An exposed β-strand edge poses a double chemical problem: its backbone amides and carbonyls need hydrogen-bond partners when water leaves, and the side chains around it need surfaces that match their shape and polarity. The target here, coenzyme PQQ synthesis protein D (PqqD) from Actinoalloteichus, offers such an edge between a loop and a helical surface. The binder is a nanobody, numbered sequentially along its chain rather than by an antibody scheme.

Target sequence: MSAPETPAPSTSVALAKGVSSTPVVDGLTLLDERSGMIYHLNHTGFLALTALLDGGTEAATAALCARYATTAQDARDDVVHLLATLEARRLVIRA

Starting nanobody: DVQLVESGGGLVHPGGSLRLSCAASGRTSGIVIMGWFRQAPGKDREFVAAITWSDGSTYYADSVQGRFTISRDNDKNSVYLQMNSLKPEDTAVYYCAALVSSDIIQNLDDSKYWGRGTQVTVSS

Folding the sequences together gives this model.
Amino acid sequence: MSAPETPAPSTSVALAKGVSSTPVVDGLTLLDERSGMIYHLNHTGFLALTALLDGGTEAATAALCARYATTAQDARDDVVHLLATLEARRLVIRA
Amino acid sequence: DVQLVESGGGLVHPGGSLRLSCAASGRTSGIVIMGWFRQAPGKDREFVAAITWSDGSTYYADSVQGRFTISRDNDKNSVYLQMNSLKPEDTAVYYCAALVSSDIIQNLDDSKYWGRGTQVTVSS
């Protein structure tokens, strides 16, 4: 009989509780209901966030490289910047 | 560059109404969100309401939900804040802000485009 014993450390990223997203024509709007702050992500940010939520930093980097004429280095730098901003504003959590 | 000019502030009795206007001029084609913040003496600036420029989606602080309405007029590059059922705690300088998309993520509170503010005073 096996039971879930030790939760593995998670490296996945999820939206924090109280953060909602609304796609708009020019990207994505995030509302932080806890503070009332409004964020806008352009189309690049929208794609990166979607991929970040699905598969982390590597998935987001790959998604940007697949969509745009960009180097892996530049795409990775954009993803790291986005994630740092999201974490600093407590818009995401490591789940 | 974007310039924002607020108008419509004033003194009203509790329960009264005011309509604030904010006209944007200059390089307005990149505006993605416009909104209103307010700051009472000795307090932090707080979010009041915002509207997305392309889709017209609206967002309100809990403290004003149901009493304030934000709207836009694309032809005049303007947003309006209709304030009904005003309370003494609504007394503040109201600032218009505009977010111009220039990065993968930005928030309206950190926008570099702000108006000078218009005073709203609710007192008997």
């Amino acid at each position: 009989m096996s039971a879930p014993e030790t939760p593995a450390p998670s490296t996945s990223v999820a939206l924090a509780k109280g953060v909602s997203s609304t796609p708009v024509v020019d990207g994505l709007t995030l509302l932080d209901e806890r503070s009332g702050m409004i964020y806008h992500l352009n189309h690049t940010g929208f794609l990166a966030l979607t991929a970040l939520l699905d598969g982390g930093t590597e998935a987001a980097t790959a998604a940007l490289c697949a969509r745009y004429a960009t180097t892996a280095q530049d795409a990775r730098d954009d993803v790291v910047h986005l994630l740092a901003t999201l974490e600093a504003r407590r818009l995401v959590i490591r789940a | 560059d974007v310039q924002l000019v607020e108008s419509g502030g004033g003194l009203v009795h509790p329960g009264g109404s005011l309509r604030l206007s904010c006209a944007a001029s200059g390089r307005t084609s990149g505006i993605v969100i416009m909104g209103w913040f307010r700051q009472a003496p000795g307090k932090d600036r707080e979010f009041v309401a915002a509207i997305t420029w392309s889709d017209g989606s609206t967002y309100y602080a809990d403290s004003v939900q149901g009493r304030f309405t934000i709207s836009r007029d694309n032809d005049k590059n303007s947003v309006y804040l209709q304030m009904n059922s005003l309370k003494p705690e609504d007394t503040a300088v109201y600032y218009c802000a505009a977010l111009v998309s220039s990065d993968i993520i930005q928030n309206l509170d950190d926008s570099k485009y702000w108006g000078r503010g218009t005073q709203v005073t609710v007192s008997s």

All structures and changes in binding described here come from prediction, not experiment. In the starting model, the nanobody's CDR3 loop pairs its backbone with target I38, H40 and N42, while CDR1 and CDR2 lie around target V24, V25 and D26. Each trial makes one replacement in the template, meaning the best design so far, and is compared with it.

## Trial 1: D110I

Q: Nanobody D110, in CDR3, forms a salt bridge with R89 on a target helix. What happens when isoleucine takes its place?

A: The replacement ranks far worse, and no reliable binding pose emerges. Isoleucine cannot pair with arginine's positive charge, so the lost salt bridge is the likely cause. The template keeps D110.

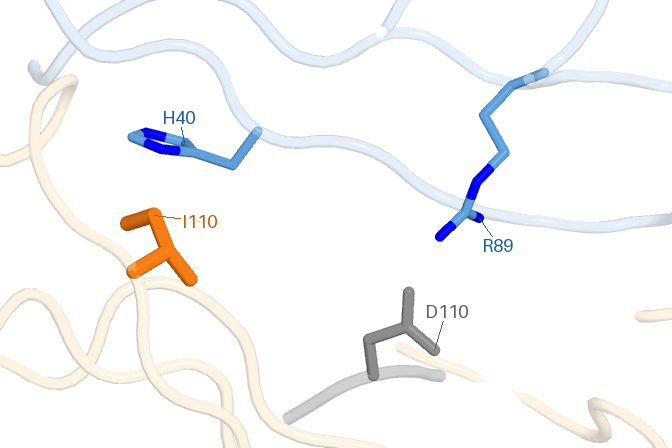
D110I, overlaid on the earlier design's pose near target H40 and R89, with the old side chain gray, the new one orange and target residues blue. Here and below, any dashes link polar atoms that lie close in one sampled model; only those that persist from model to model count as bonds in the text.

## Trial 2: D109P

Q: Next door, nanobody D109 rests against target M37. How does proline fare here?

A: It is computed to be strongly unfavorable and is dropped. The complex cannot be modelled with confidence. Proline restricts the backbone and lacks an amide hydrogen, which may disturb the pairing of neighboring nanobody L108 with target I38.

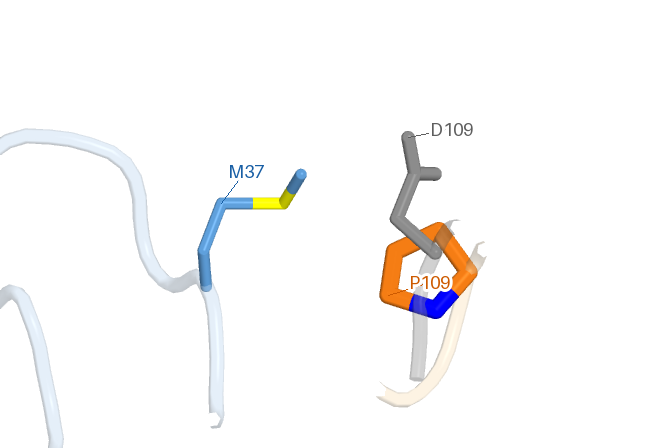
D109P beside target M37.

## Trial 3: V32L

Q: In CDR1, nanobody V32 lies against target D26 and H40. What does the slightly larger leucine do?

A: The design ranks much worse, so valine stays. With no dependable pose, the reason is a guess: leucine reaches farther and branches at a different carbon, and may crowd a space that valine fits.

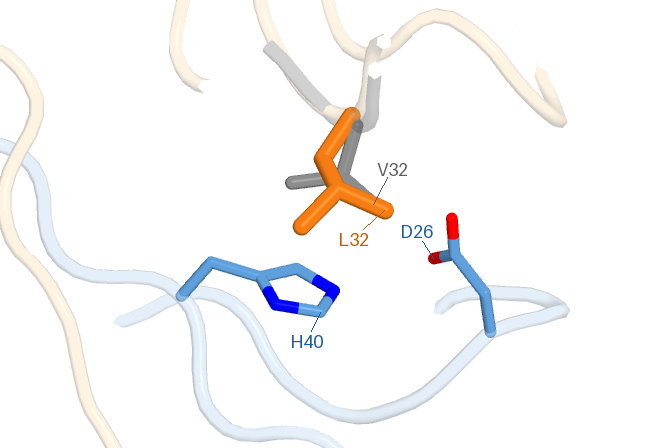
V32L with target D26 and H40.

## Trial 4: D103E

Q: Nanobody D103, in CDR3, hydrogen-bonds through its backbone to target N42. Does lengthening it to glutamate matter?

A: The ranking is essentially unchanged, and the template stands. E103 makes the same bond, though nanobody I105 loses touch with target T85. A bond made by the backbone probably depends little on side-chain length.

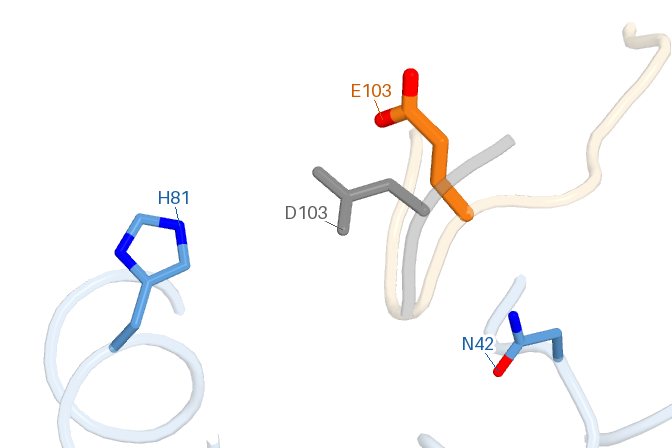
D103E near target N42 and H81.

## Trial 5: N107Y

Q: Nanobody N107, in the strand-pairing stretch of CDR3, sits against target Y39. What if it becomes a tyrosine too?

A: This replacement is computed to be highly unfavorable and is set aside. The pose becomes uncertain. Aromatic rings can stack well, but there may be too little room for one beside the paired backbones.

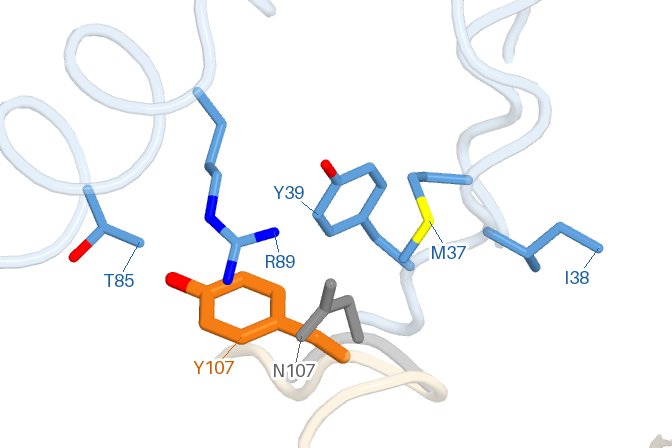
N107Y among target M37, I38, Y39, T85 and R89.

## Trial 6: D109G

Q: Glycine removes the side chain with which nanobody D109 touches target M37. What follows?

A: The design ranks far better and becomes the template. G109 has no persistent target contact, but nanobody N107 gains a hydrogen bond to the backbone of target I38. Aspartate may have been a liability, holding a charge against nonpolar methionine and near the strand's carbonyls. Added flexibility could also help the loop settle.

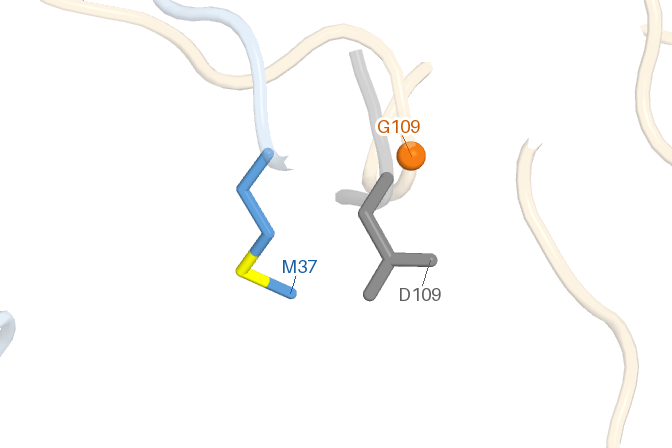
D109G beside target M37.

## Trial 7: I105L

Q: Nanobody I105, in CDR3, nestles between strand and helix against target Y39, L41, L82 and T85. How does its isomer leucine compare?

A: Leucine ranks far worse, and isoleucine is retained. L105 still touches target Y39, L41 and T85, but trades L82 for L86. Farther away, nanobody D55 loses a hydrogen bond to the backbone of target V25. Since the isomers are similarly hydrophobic, this pocket appears to select for shape.

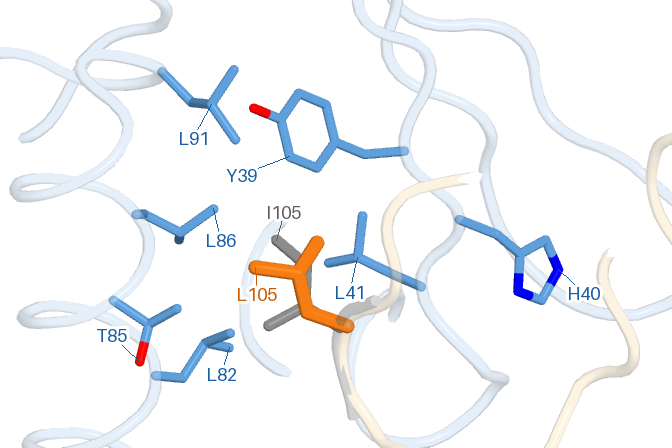
I105L among target Y39, H40, L41, L82, T85, L86 and L91.

## Trial 8: G109Q

Q: Nanobody G109 makes no lasting contact with the target. What is the effect of glutamine here?

A: It is computed to be favorable, and Q109 enters the template. It lies against target M37 and hydrogen-bonds to the backbone of target G36 and I38, while nanobody N107 gives up its bond to I38. A long, neutral amide seems to suit this strand edge, offering hydrogen-bond donors without aspartate's charge. Glycine's flexibility is evidently not required.

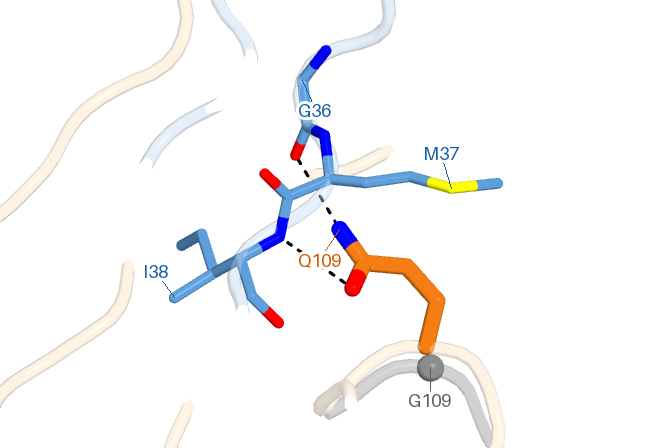
G109Q with target G36, M37 and I38.

## Trial 9: S101K

Q: Nanobody S101, in CDR3, only grazes target H40 and N42. What does a long, positive lysine bring?

A: A much worse ranking results, so serine remains. K101 finds no steady partner on the target. The contacts do not explain so large a loss, though a small residue may be needed to shape the loop.

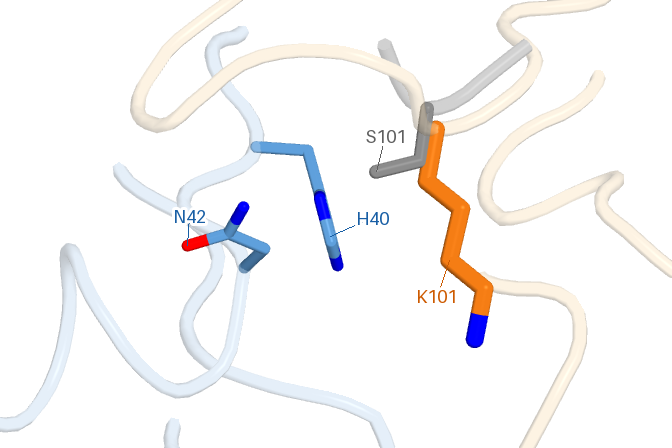
S101K near target H40 and N42.

## Trial 10: I104V

Q: Nanobody I104, in CDR3, pairs its backbone with target N42 and leans on T44 and G45 in a target helix. What happens when it is trimmed to valine?

A: The replacement is computed to be roughly neutral, and the template keeps I104. V104 preserves the backbone bond and touches target N42 and T44, but not G45. The backbone pairing and a branched nonpolar side chain probably supply most of what this position contributes.

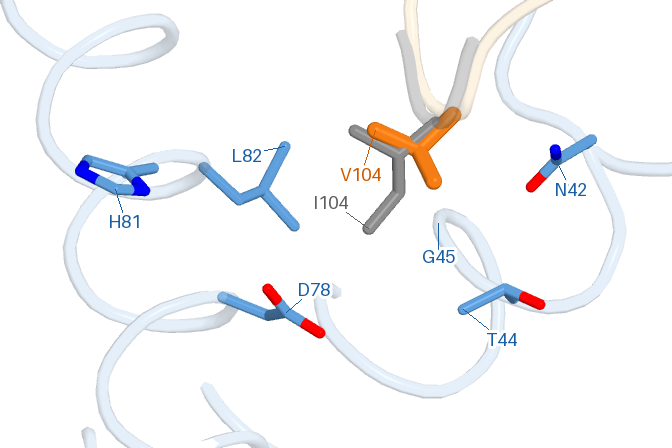
I104V among target N42, T44, G45, D78, H81 and L82.

## Trial 11: S57F

Q: In CDR2, nanobody S57 just brushes target T22. How does phenylalanine do in its place?

A: The design ranks better, and F57 is carried forward. The ring lies across target T22 and V24. It likely helps by covering nonpolar surface that serine is too short to reach.

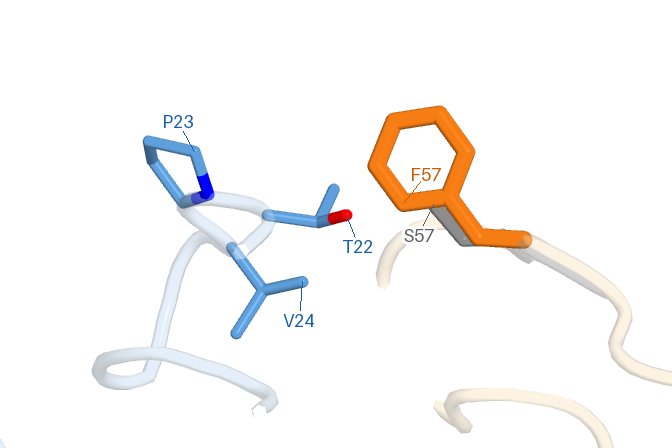
S57F beside target T22, P23 and V24.

## Trial 12: Y59N

Q: Nanobody Y59, also in CDR2, spans target T29, L31 and I38. What comes of exchanging it for asparagine?

A: The exchange is computed to be unfavorable, so tyrosine stays. N59 still touches target L31 and I38 and adds a hydrogen bond to the backbone of target G36, but loses T29. On this largely nonpolar patch, the new bond apparently does not repay the loss of a broad ring.

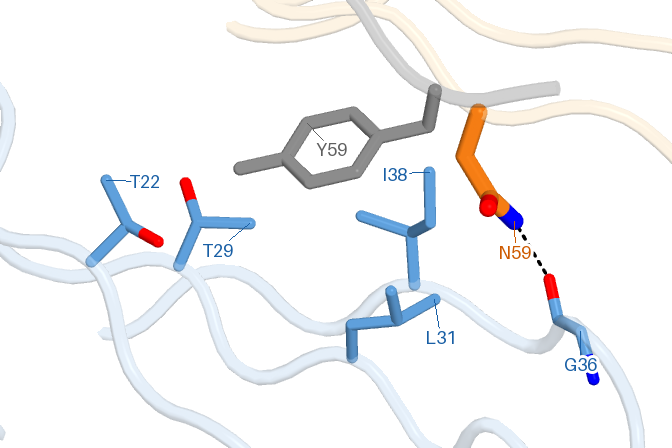
Y59N with target T22, T29, L31, G36 and I38.

## Trial 13: L99A

Q: Nanobody L99, near the start of CDR3, has only glancing contact with target H40. What does shortening it to alanine do?

A: The variant ranks far worse and is not kept. A99 has no stable target contact. So faint a lost contact hardly accounts for the drop; leucine may instead support the nanobody's own loops.

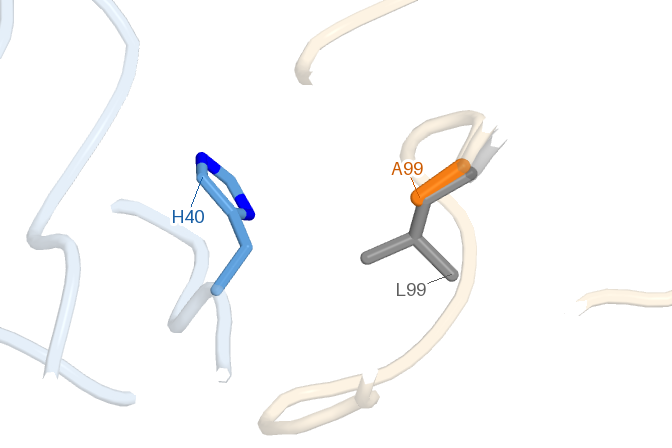
L99A near target H40.

## Trial 14: D103S

Q: Nanobody D103 bonds to target N42 through its backbone. What if it becomes a small, uncharged serine?

A: It ranks about level with the template, which is left as it is. S103 retains the bond. Aspartate, glutamate and serine perform alike, suggesting that the backbone does the work and the charge is dispensable.

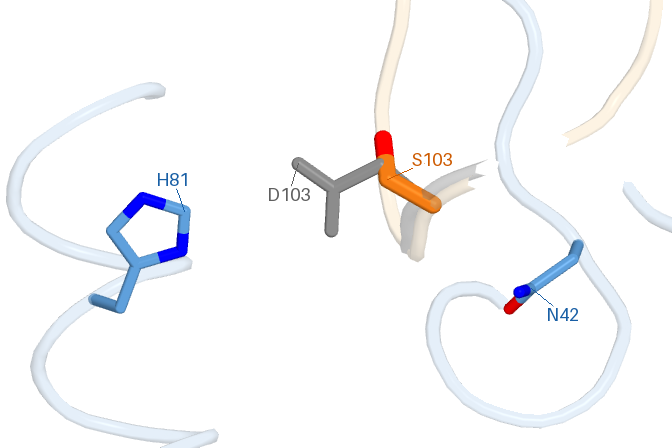
D103S near target N42 and H81.

## Trial 15: D55Y

Q: Nanobody D55, in CDR2, touches target V24 and V25 and hydrogen-bonds to the backbone of V25. How does tyrosine fare beside these valines?

A: Tyrosine is computed to be strongly unfavorable, and D55 stays. Y55 touches both valines but loses the hydrogen bond. Nanobody S54 now contacts target V25 and bonds to its backbone, and nanobody T52 reaches target T29. These gains do not compensate, perhaps because the ring forces CDR2 to rearrange.

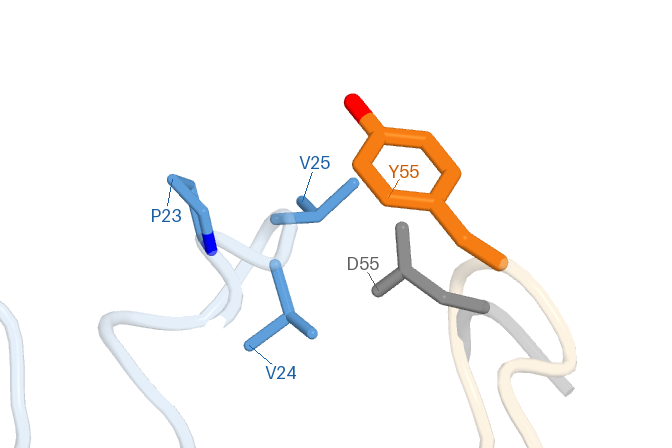
D55Y with target P23, V24 and V25.

## Trial 16: D55W

Q: What happens if nanobody D55, with its contacts to target V24 and V25 and its bond to the V25 backbone, becomes tryptophan?

A: This design ranks far worse, leaving the template unchanged. W55 keeps only the contact with target V25. Nanobody S54 gains contact with that valine, and nanobody Q109 shows bonds to the backbone of target G36 and I38 that the current template's model lacks. Both aromatic replacements lose the bond from position 55, which suggests that a short hydrogen-bond acceptor suits this loop better than bulk.

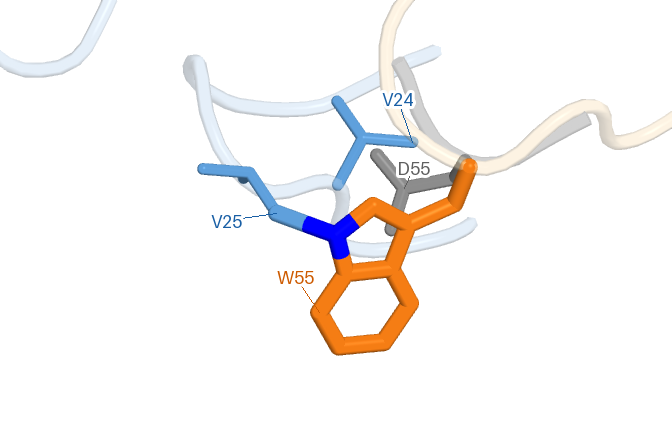
D55W with target V24 and V25.

## The resulting design

The best design carries S57F/D109Q, with position 109 reached by way of glycine. It ranks far better than the start, and its interface is predicted with confidence.

Final nanobody: DVQLVESGGGLVHPGGSLRLSCAASGRTSGIVIMGWFRQAPGKDREFVAAITWSDGFTYYADSVQGRFTISRDNDKNSVYLQMNSLKPEDTAVYYCAALVSSDIIQNLQDSKYWGRGTQVTVSS

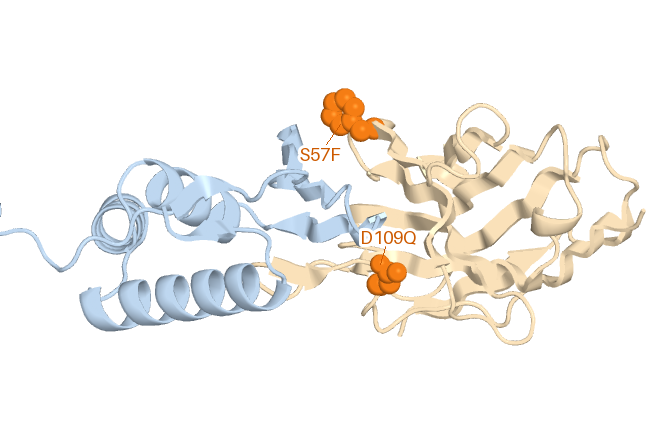
The whole final complex, with the target pale blue, the nanobody pale orange and the side chains that differ from the start as orange spheres.

## What this target wants

The predictions favor a CDR3 that extends the target's sheet, with the backbones of nanobody I104, Q106 and L108 paired to target N42, H40 and I38. Along it, they favor isoleucine at 105 for the pocket lined by target Y39, L41, L82 and T85, and an acid at 110 facing target R89. At 109, beside target M37, neutral glutamine does best of the residues tried, although its hydrogen bonds appear in only some models. Position 103 accepts aspartate, glutamate or serine, and 104 accepts isoleucine or valine.

In CDR2, the models favor aromatic rings at 57, over target T22 and V24, and at 59, over target T29, L31 and I38. Position 55 does better with aspartate, bonded to the backbone of target V25, than with a large ring.

Elsewhere in the nanobody, the predictions argue against proline at 109, leucine at 32 or 105, tyrosine at 107, lysine at 101 and alanine at 99. The last two show that a residue can matter to predicted binding even when it scarcely meets the target.